# Fitting a nanobody to a Microviridae nonstructural protein

A proline, flanked by a glutamine and an isoleucine, sits in a strand at the middle of this binding site. The target is a nonstructural protein from Microviridae sp., possibly just one domain of it, and the binder is a 113-residue nanobody. Every structure and every effect on binding described here is computed rather than measured.

Target: MKYNMFSIYDEKAKAYLPPFILPETGMAIRTFSDCINSRDHQFSKHPQDYTLFKIANFNDDNGHIDQEHQPIGNGIEYKNPEQEQYDEPQT

Starting nanobody: EVQLVESGGGVVQPGGSLRLSCVASRITVSRTAMAWYRQTPGNQRDWLATILRIGRLFYADSVKGRFTVSRDNAKNTVYLQMNSLRPEDTALYYCRDAHNEYWGQGTLVTVSS

Residues are numbered sequentially along each chain, without an antibody numbering scheme.

In the starting model, the nanobody's framework and all three CDR loops meet the target strand from Gln70 to Asn74. CDR2 also reaches the target's Glu77, while CDR3 reaches a helix carrying Thr25 and Ile29. Each variant is built from, and compared with, the parent sequence, meaning the best design so far. Substitutions are always in the nanobody.

## 1. A33S and I54S

Ala33 in CDR1 rests against the target's Ile72, and Ile54 in CDR2 against its Glu77. Changing both to serine makes for a worse predicted binder, so the parent stays.

Ser33 hydrogen-bonds to the backbone of Ile72 but no longer packs against the residue, while Ser54 hydrogen-bonds to Glu77. The nanobody's Thr50 loses its bond to the target's Gln70. This variant alone cannot tell us which substitution is responsible.

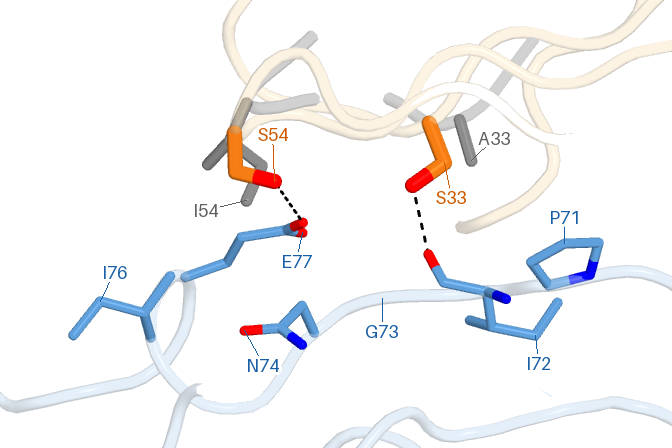
A33S and I54S near the target's Ile72 and Glu77, with old side chains in gray, new ones in orange and target residues in blue. Each close-up shows one of several predicted models, with close polar atoms joined by dashes; the discussion ignores those that don't recur across predictions.

## 2. F58W

Phe58 in CDR2 lies against the target's Phe53 and Pro71. In the F58W variant, the modelled hold on the target is stronger, and this becomes the parent sequence.

Tryptophan keeps both contacts and adds the target's Tyr9 and Thr51. Its larger double ring probably covers more of this largely nonpolar patch, shielding it from water.

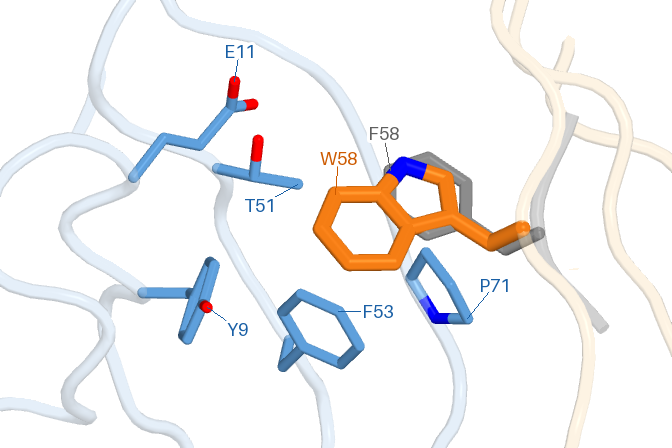
F58W with the target's Tyr9, Thr51, Phe53 and Pro71.

## 3. R96Y

Arg96 in CDR3 forms a salt bridge with the target's Glu68, but also sits near the like charge of its Lys54. In terms of predicted binding, R96Y is neither a gain nor a loss, and the parent keeps arginine.

Tyrosine packs against the target's Gln70 instead. That contact, plus relief from the charge repulsion, may offset the lost salt bridge.

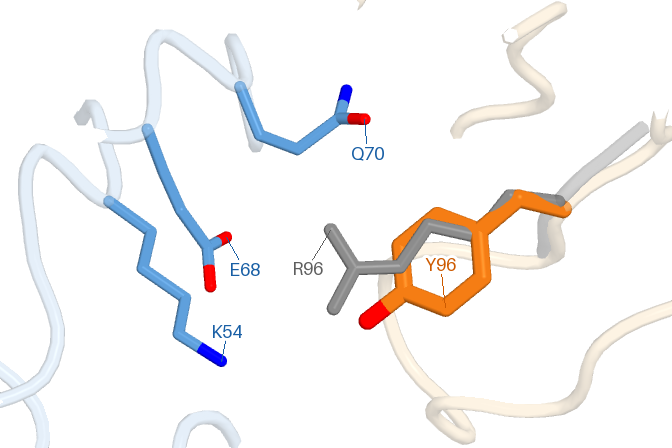
R96Y with the target's Lys54, Glu68 and Gln70.

## 4. L52P

Leu52 in CDR2 lies across the target's Pro71, Ile72 and Gly73. Against the target, L52P makes for a far worse predicted binder and is dropped.

The complex cannot be modelled with confidence, so there are no new contacts to interpret. Proline restricts the backbone and lacks leucine's reach, so it may both distort the loop and uncover the target strand.

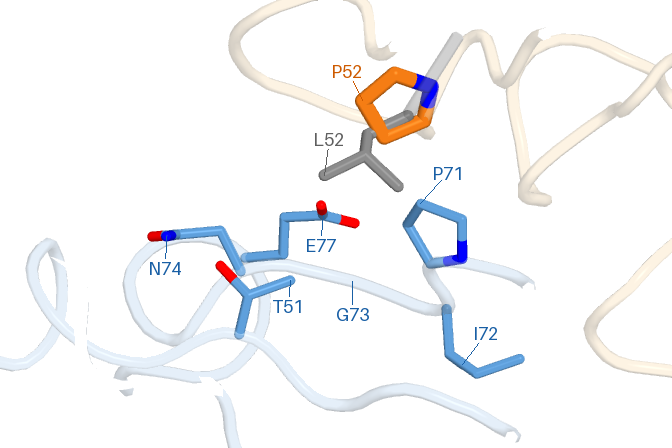
L52P beside the target's Pro71, Ile72 and Gly73.

## 5. L52S

The same leucine, covering the target's Pro71 to Gly73, now becomes serine. In the L52S variant, the computed hold is weaker, and leucine stays.

Ser52 hydrogen-bonds to the target's Glu77 but gives up the packing along the strand, and the nanobody's Arg53 loses its salt bridge to that glutamate. A new polar bond seems a poor exchange for leucine's hydrophobic cover.

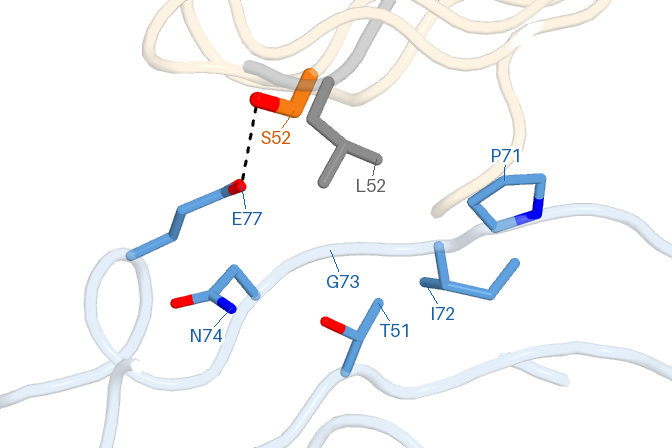
L52S with the target's Pro71, Ile72, Gly73 and Glu77.

## 6. I54L and R96T

In the current parent, Ile54 touches the target's Asn74, Ile76 and Glu77, while Arg96 pairs with its Glu68. For predicted binding, I54L with R96T is a step backward, and neither is kept.

Leu54 retains Ile76 and Glu77 but misses Asn74, and Thr96 makes no lasting contact with the target. Losing arginine's reach is a plausible cause, though the two effects cannot be separated here.

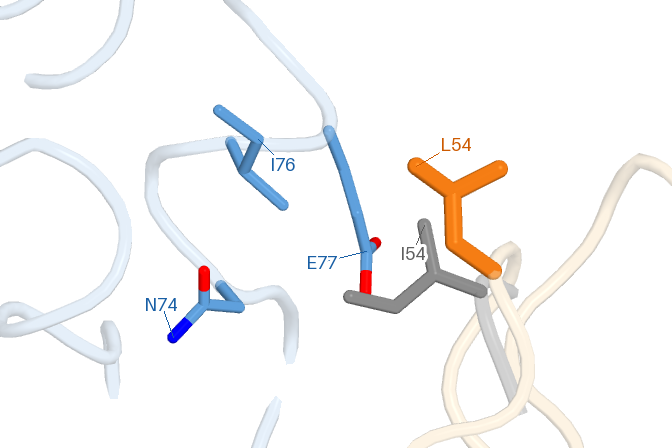
I54L beside the target's Asn74, Ile76 and Glu77.

## 7. I54S

This time Ile54, which packs against the target's Asn74, Ile76 and Glu77, changes alone. I54S makes for a better predicted binder and joins F58W in the parent sequence.

Ser54 hydrogen-bonds to Glu77 through both its side chain and its backbone, and the nanobody's Arg56 settles against Asn74. A hydroxyl suits a neighboring carboxylate, which may explain the gain. The result also casts suspicion on A33S in the first variant, although that parent lacked Trp58.

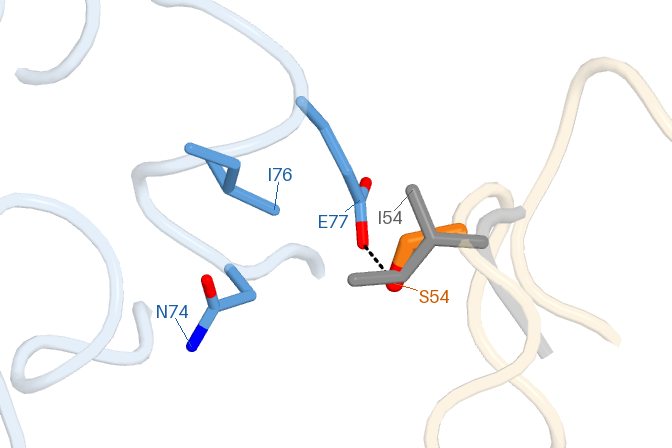
I54S beside the target's Asn74, Ile76 and Glu77.

## 8. H99Y and E101D

His99 in CDR3 packs against the target's Ile29 and Ile72 and hydrogen-bonds to the Ile72 backbone. Nearby, Glu101 bonds to the target's Thr25 and forms a salt bridge with its Lys54. With H99Y and E101D, the modelled hold is stronger, and both pass into the parent.

Tyr99 keeps the two isoleucines and trades the backbone bond for one to the target's Tyr78, which the nanobody's Arg53 now touches too. The shorter Asp101 has no consistent contact. The contacts point toward tyrosine, but the gain belongs to the pair.

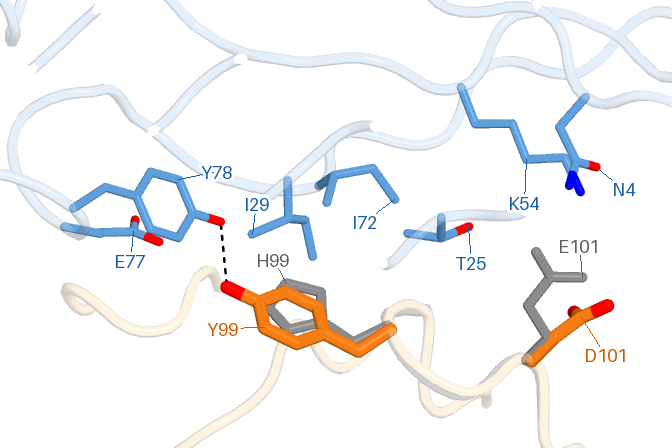
H99Y and E101D with the target's Thr25, Ile29, Lys54, Ile72 and Tyr78.

## 9. S54I and Y99H

Ser54 bonds to the target's Glu77, and Tyr99 spans its Ile29, Ile72 and Tyr78. In predicted binding, returning both to their starting residues is a step down from the parent, which stands.

Ile54 packs against the target's Ile76 and Glu77 without hydrogen bonds, and His99 regains the Ile72 backbone but loses Tyr78. Asp101 is still present, so it evidently cannot sustain the earlier gains by itself.

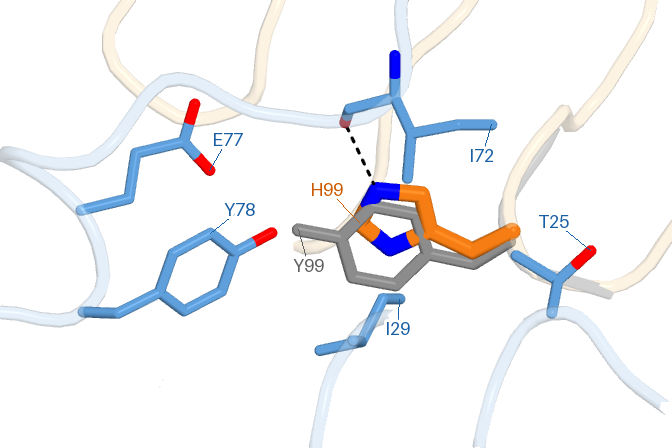
Y99H with the target's Ile29, Ile72 and Tyr78.

## 10. Y99R

Tyr99, set against two target isoleucines and bonded to the target's Tyr78, becomes arginine. Y99R makes for a much worse predicted binder and is discarded.

Arg99 touches only Ile29, and the nanobody's Arg53 also loses Tyr78. A flexible, charged side chain is probably a poor substitute for a flat ring on this hydrophobic surface.

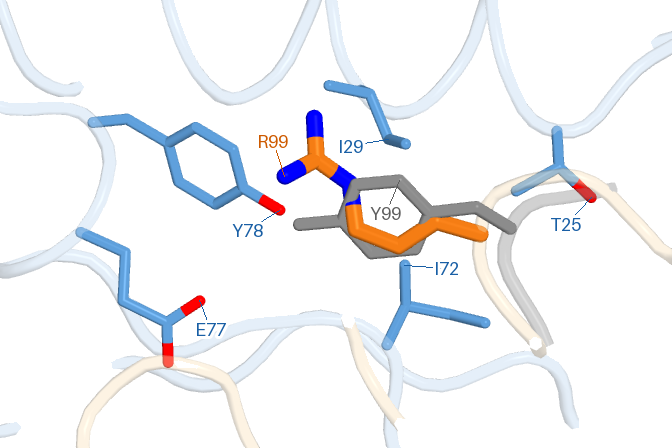
Y99R with the target's Ile29, Ile72 and Tyr78.

## 11. R96E and Y99G

In this parent, Arg96 pairs with the target's Glu68 and hydrogen-bonds to its Gln70, while Tyr99 meets its Ile29, Ile72 and Tyr78. In the variant carrying R96E and Y99G, the computed hold is far weaker, so the parent is unchanged.

Glu96 keeps the Gln70 bond but cannot form a salt bridge with another glutamate. Gly99 only grazes the target around Thr25, Gly26 and Ile29. Either the reversed charge or the missing ring could be costly.

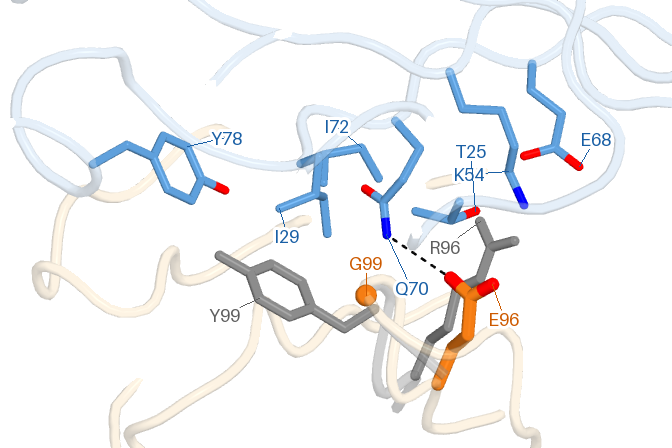
R96E and Y99G with the target's Ile29, Glu68, Gln70, Ile72 and Tyr78.

## 12. R53D

Arg53 in CDR2 hydrogen-bonds to the backbone of the target's Glu77 and packs against both Glu77 and Tyr78. In terms of predicted binding, R53D is a large step backward, and arginine remains.

No reliable arrangement of the two proteins emerges. Aspartate is much shorter and would bring a negative charge toward Glu77, so lost reach and repulsion are both likely contributors.

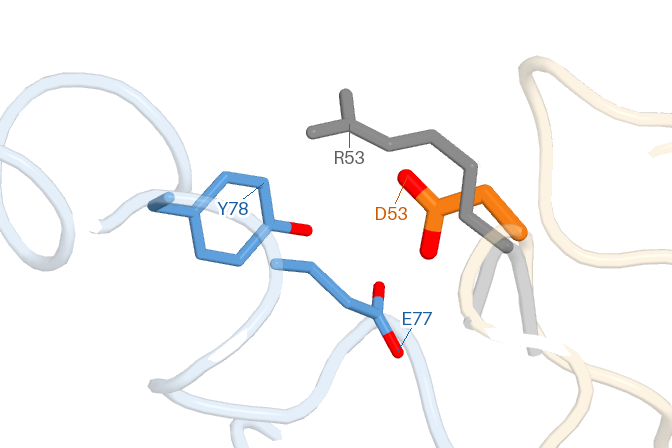
R53D laid onto the parent's pose, beside the target's Glu77 and Tyr78.

## 13. R96S

Arg96, which reaches the target's Glu68 and Gln70, now changes alone to serine. Against the target, R96S makes for a worse predicted binder and is not kept.

Like threonine before it, serine finds no stable partner. Since tyrosine was tolerated, the position seems to need a side chain large enough to reach the target more than it needs a positive charge.

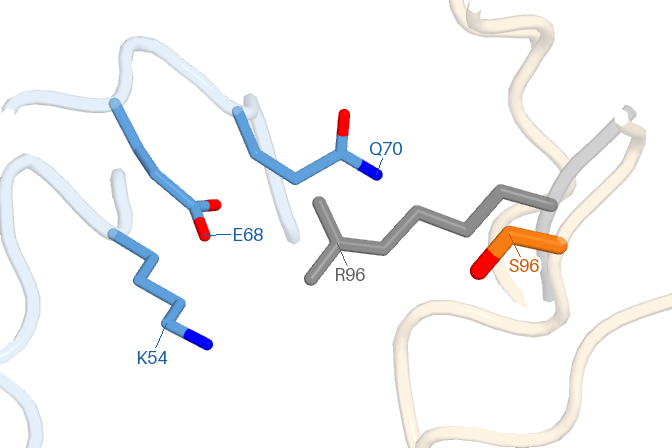
R96S with the target's Lys54, Glu68 and Gln70.

## 14. A33T and R53K

Ala33 touches the target's Ile72, and Arg53 engages its Glu77 and Tyr78. With A33T and R53K together, the modelled hold is much weaker, and both are left behind.

Thr33 still packs against Ile72 and adds a bond to its backbone. Lys53 touches Glu77 but loses the backbone bond and the Tyr78 contact. Lysine may be unable to mimic arginine's broad, flat tip, or threonine may fit poorly despite its new bond.

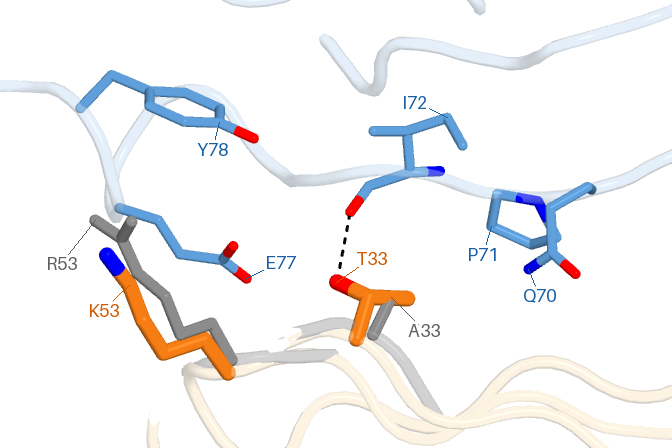
A33T and R53K with the target's Ile72, Glu77 and Tyr78.

## 15. S54L

Ser54, hydrogen-bonded to the target's Glu77, becomes leucine. S54L leaves predicted binding about level with the parent, which keeps serine.

Leu54 packs against the target's Ile76 and Glu77, while the nanobody's Arg53 and Arg56 form salt bridges with the target's Glu77 and Glu11, respectively. Serine's hydrogen bonds therefore appear replaceable. The contacts do not explain why leucine matches serine when the similar isoleucine fell short earlier.

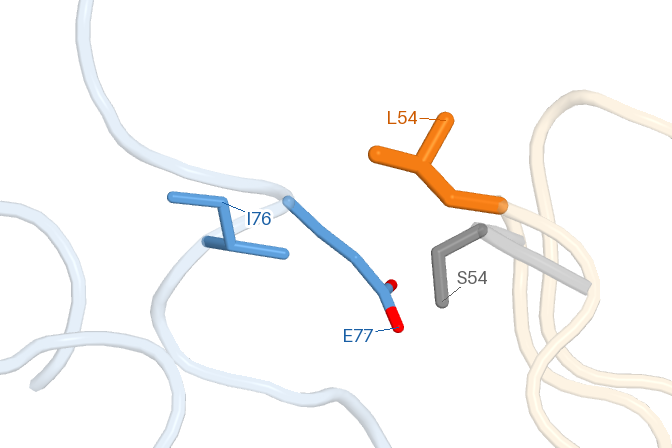
S54L beside the target's Ile76 and Glu77.

## 16. Y99D and D101E

Tyr99 contacts the target's Ile29, Ile72 and Tyr78, whereas Asp101 has no regular partner. Together, Y99D and D101E make for a far worse predicted binder, and the parent stands.

Glu101 recovers its bonds to the target's Thr25 and Lys54, but Asp99 retains only Ile29. As with arginine, a charge in place of the ring is the likelier problem, and the restored bonds do not rescue the variant.

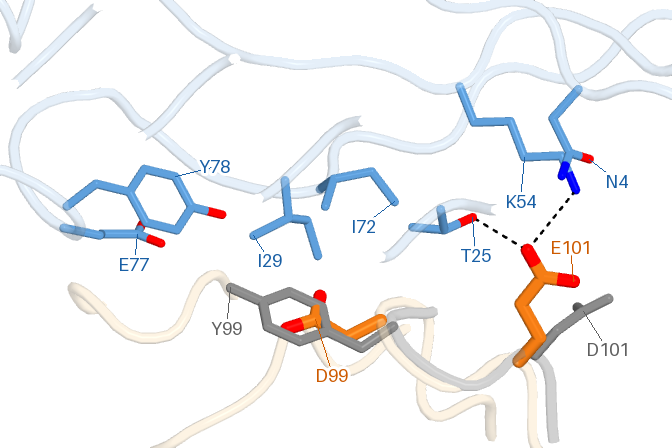
Y99D and D101E with the target's Thr25, Ile29, Lys54, Ile72 and Tyr78.

## 17. A33L and T50I

Ala33 sits against the target's Ile72, while Thr50 in CDR2 touches its Pro71 and hydrogen-bonds to its Gln70. In the A33L and T50I variant, the computed hold is far weaker, so neither is adopted.

The model gives no trustworthy placement for the nanobody. Both new side chains are larger and may crowd the central strand, and isoleucine also lacks threonine's hydroxyl. Their separate effects are unknown.

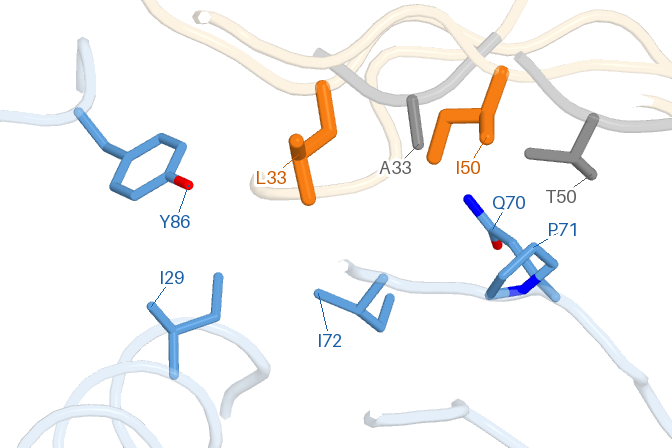
A33L and T50I near the target's Gln70, Pro71 and Ile72.

## 18. S54H and W58I

Ser54 bonds to the target's Glu77, and Trp58 covers its Tyr9, Thr51, Phe53 and Pro71. For predicted binding, S54H with W58I is a step backward, and the parent is retained.

His54 still hydrogen-bonds to Glu77, but Ile58 reaches only Pro71. Uncovering the aromatic patch is the probable cost, in keeping with the earlier gain from tryptophan, though histidine may contribute.

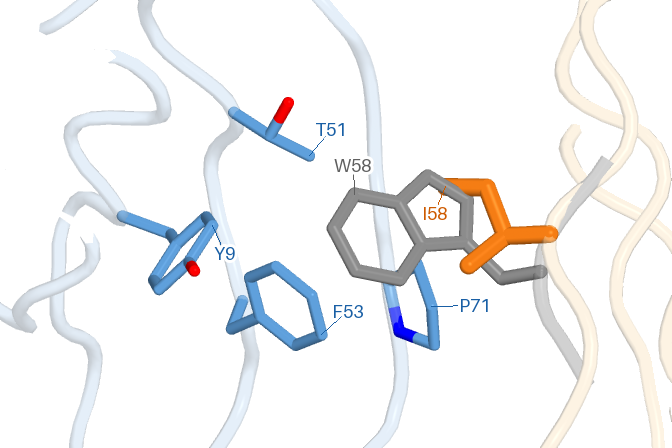
W58I with the target's Tyr9, Thr51, Phe53 and Pro71.

## What this target wants

The best design is variant 8, which carries I54S, F58W, H99Y and E101D. It is predicted to bind far better than the starting nanobody, and its interface is modelled with confidence.

Final nanobody: EVQLVESGGGVVQPGGSLRLSCVASRITVSRTAMAWYRQTPGNQRDWLATILRSGRLWYADSVKGRFTVSRDNAKNTVYLQMNSLRPEDTALYYCRDAYNDYWGQGTLVTVSS

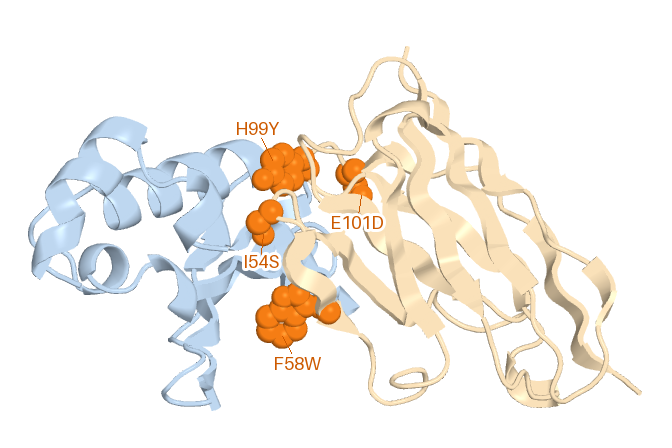
The final complex, with the target in pale blue, the nanobody in pale orange and the side chains that differ from the start as orange spheres.

The predictions favor an aromatic ring on each side of the target's central strand. Tryptophan at nanobody position 58 covers the target's Tyr9, Thr51, Phe53 and Pro71, and tyrosine at 99 links its Ile29, Ile72 and Tyr78. Between them, they favor hydrophobic leucine at 52 and keeping the compact Ala33 and Thr50, although those two were only changed alongside other residues. The framework's Tyr37 and Trp47 also meet this strand but were never varied.

Near the target's Glu77, the predictions favor arginine at nanobody position 53, with either serine or leucine at 54. Facing the target's Gln70, position 96 does best with something large, such as arginine or tyrosine. Position 101 appears to need no direct contact.

The things to avoid are proline or serine at 52, aspartate at 53, a short side chain at 96, a charge at 99 and, probably, shrinking either aromatic ring. Extra hydrogen bonds alone are a poor guide here, since several variants gain one and are still predicted to bind worse.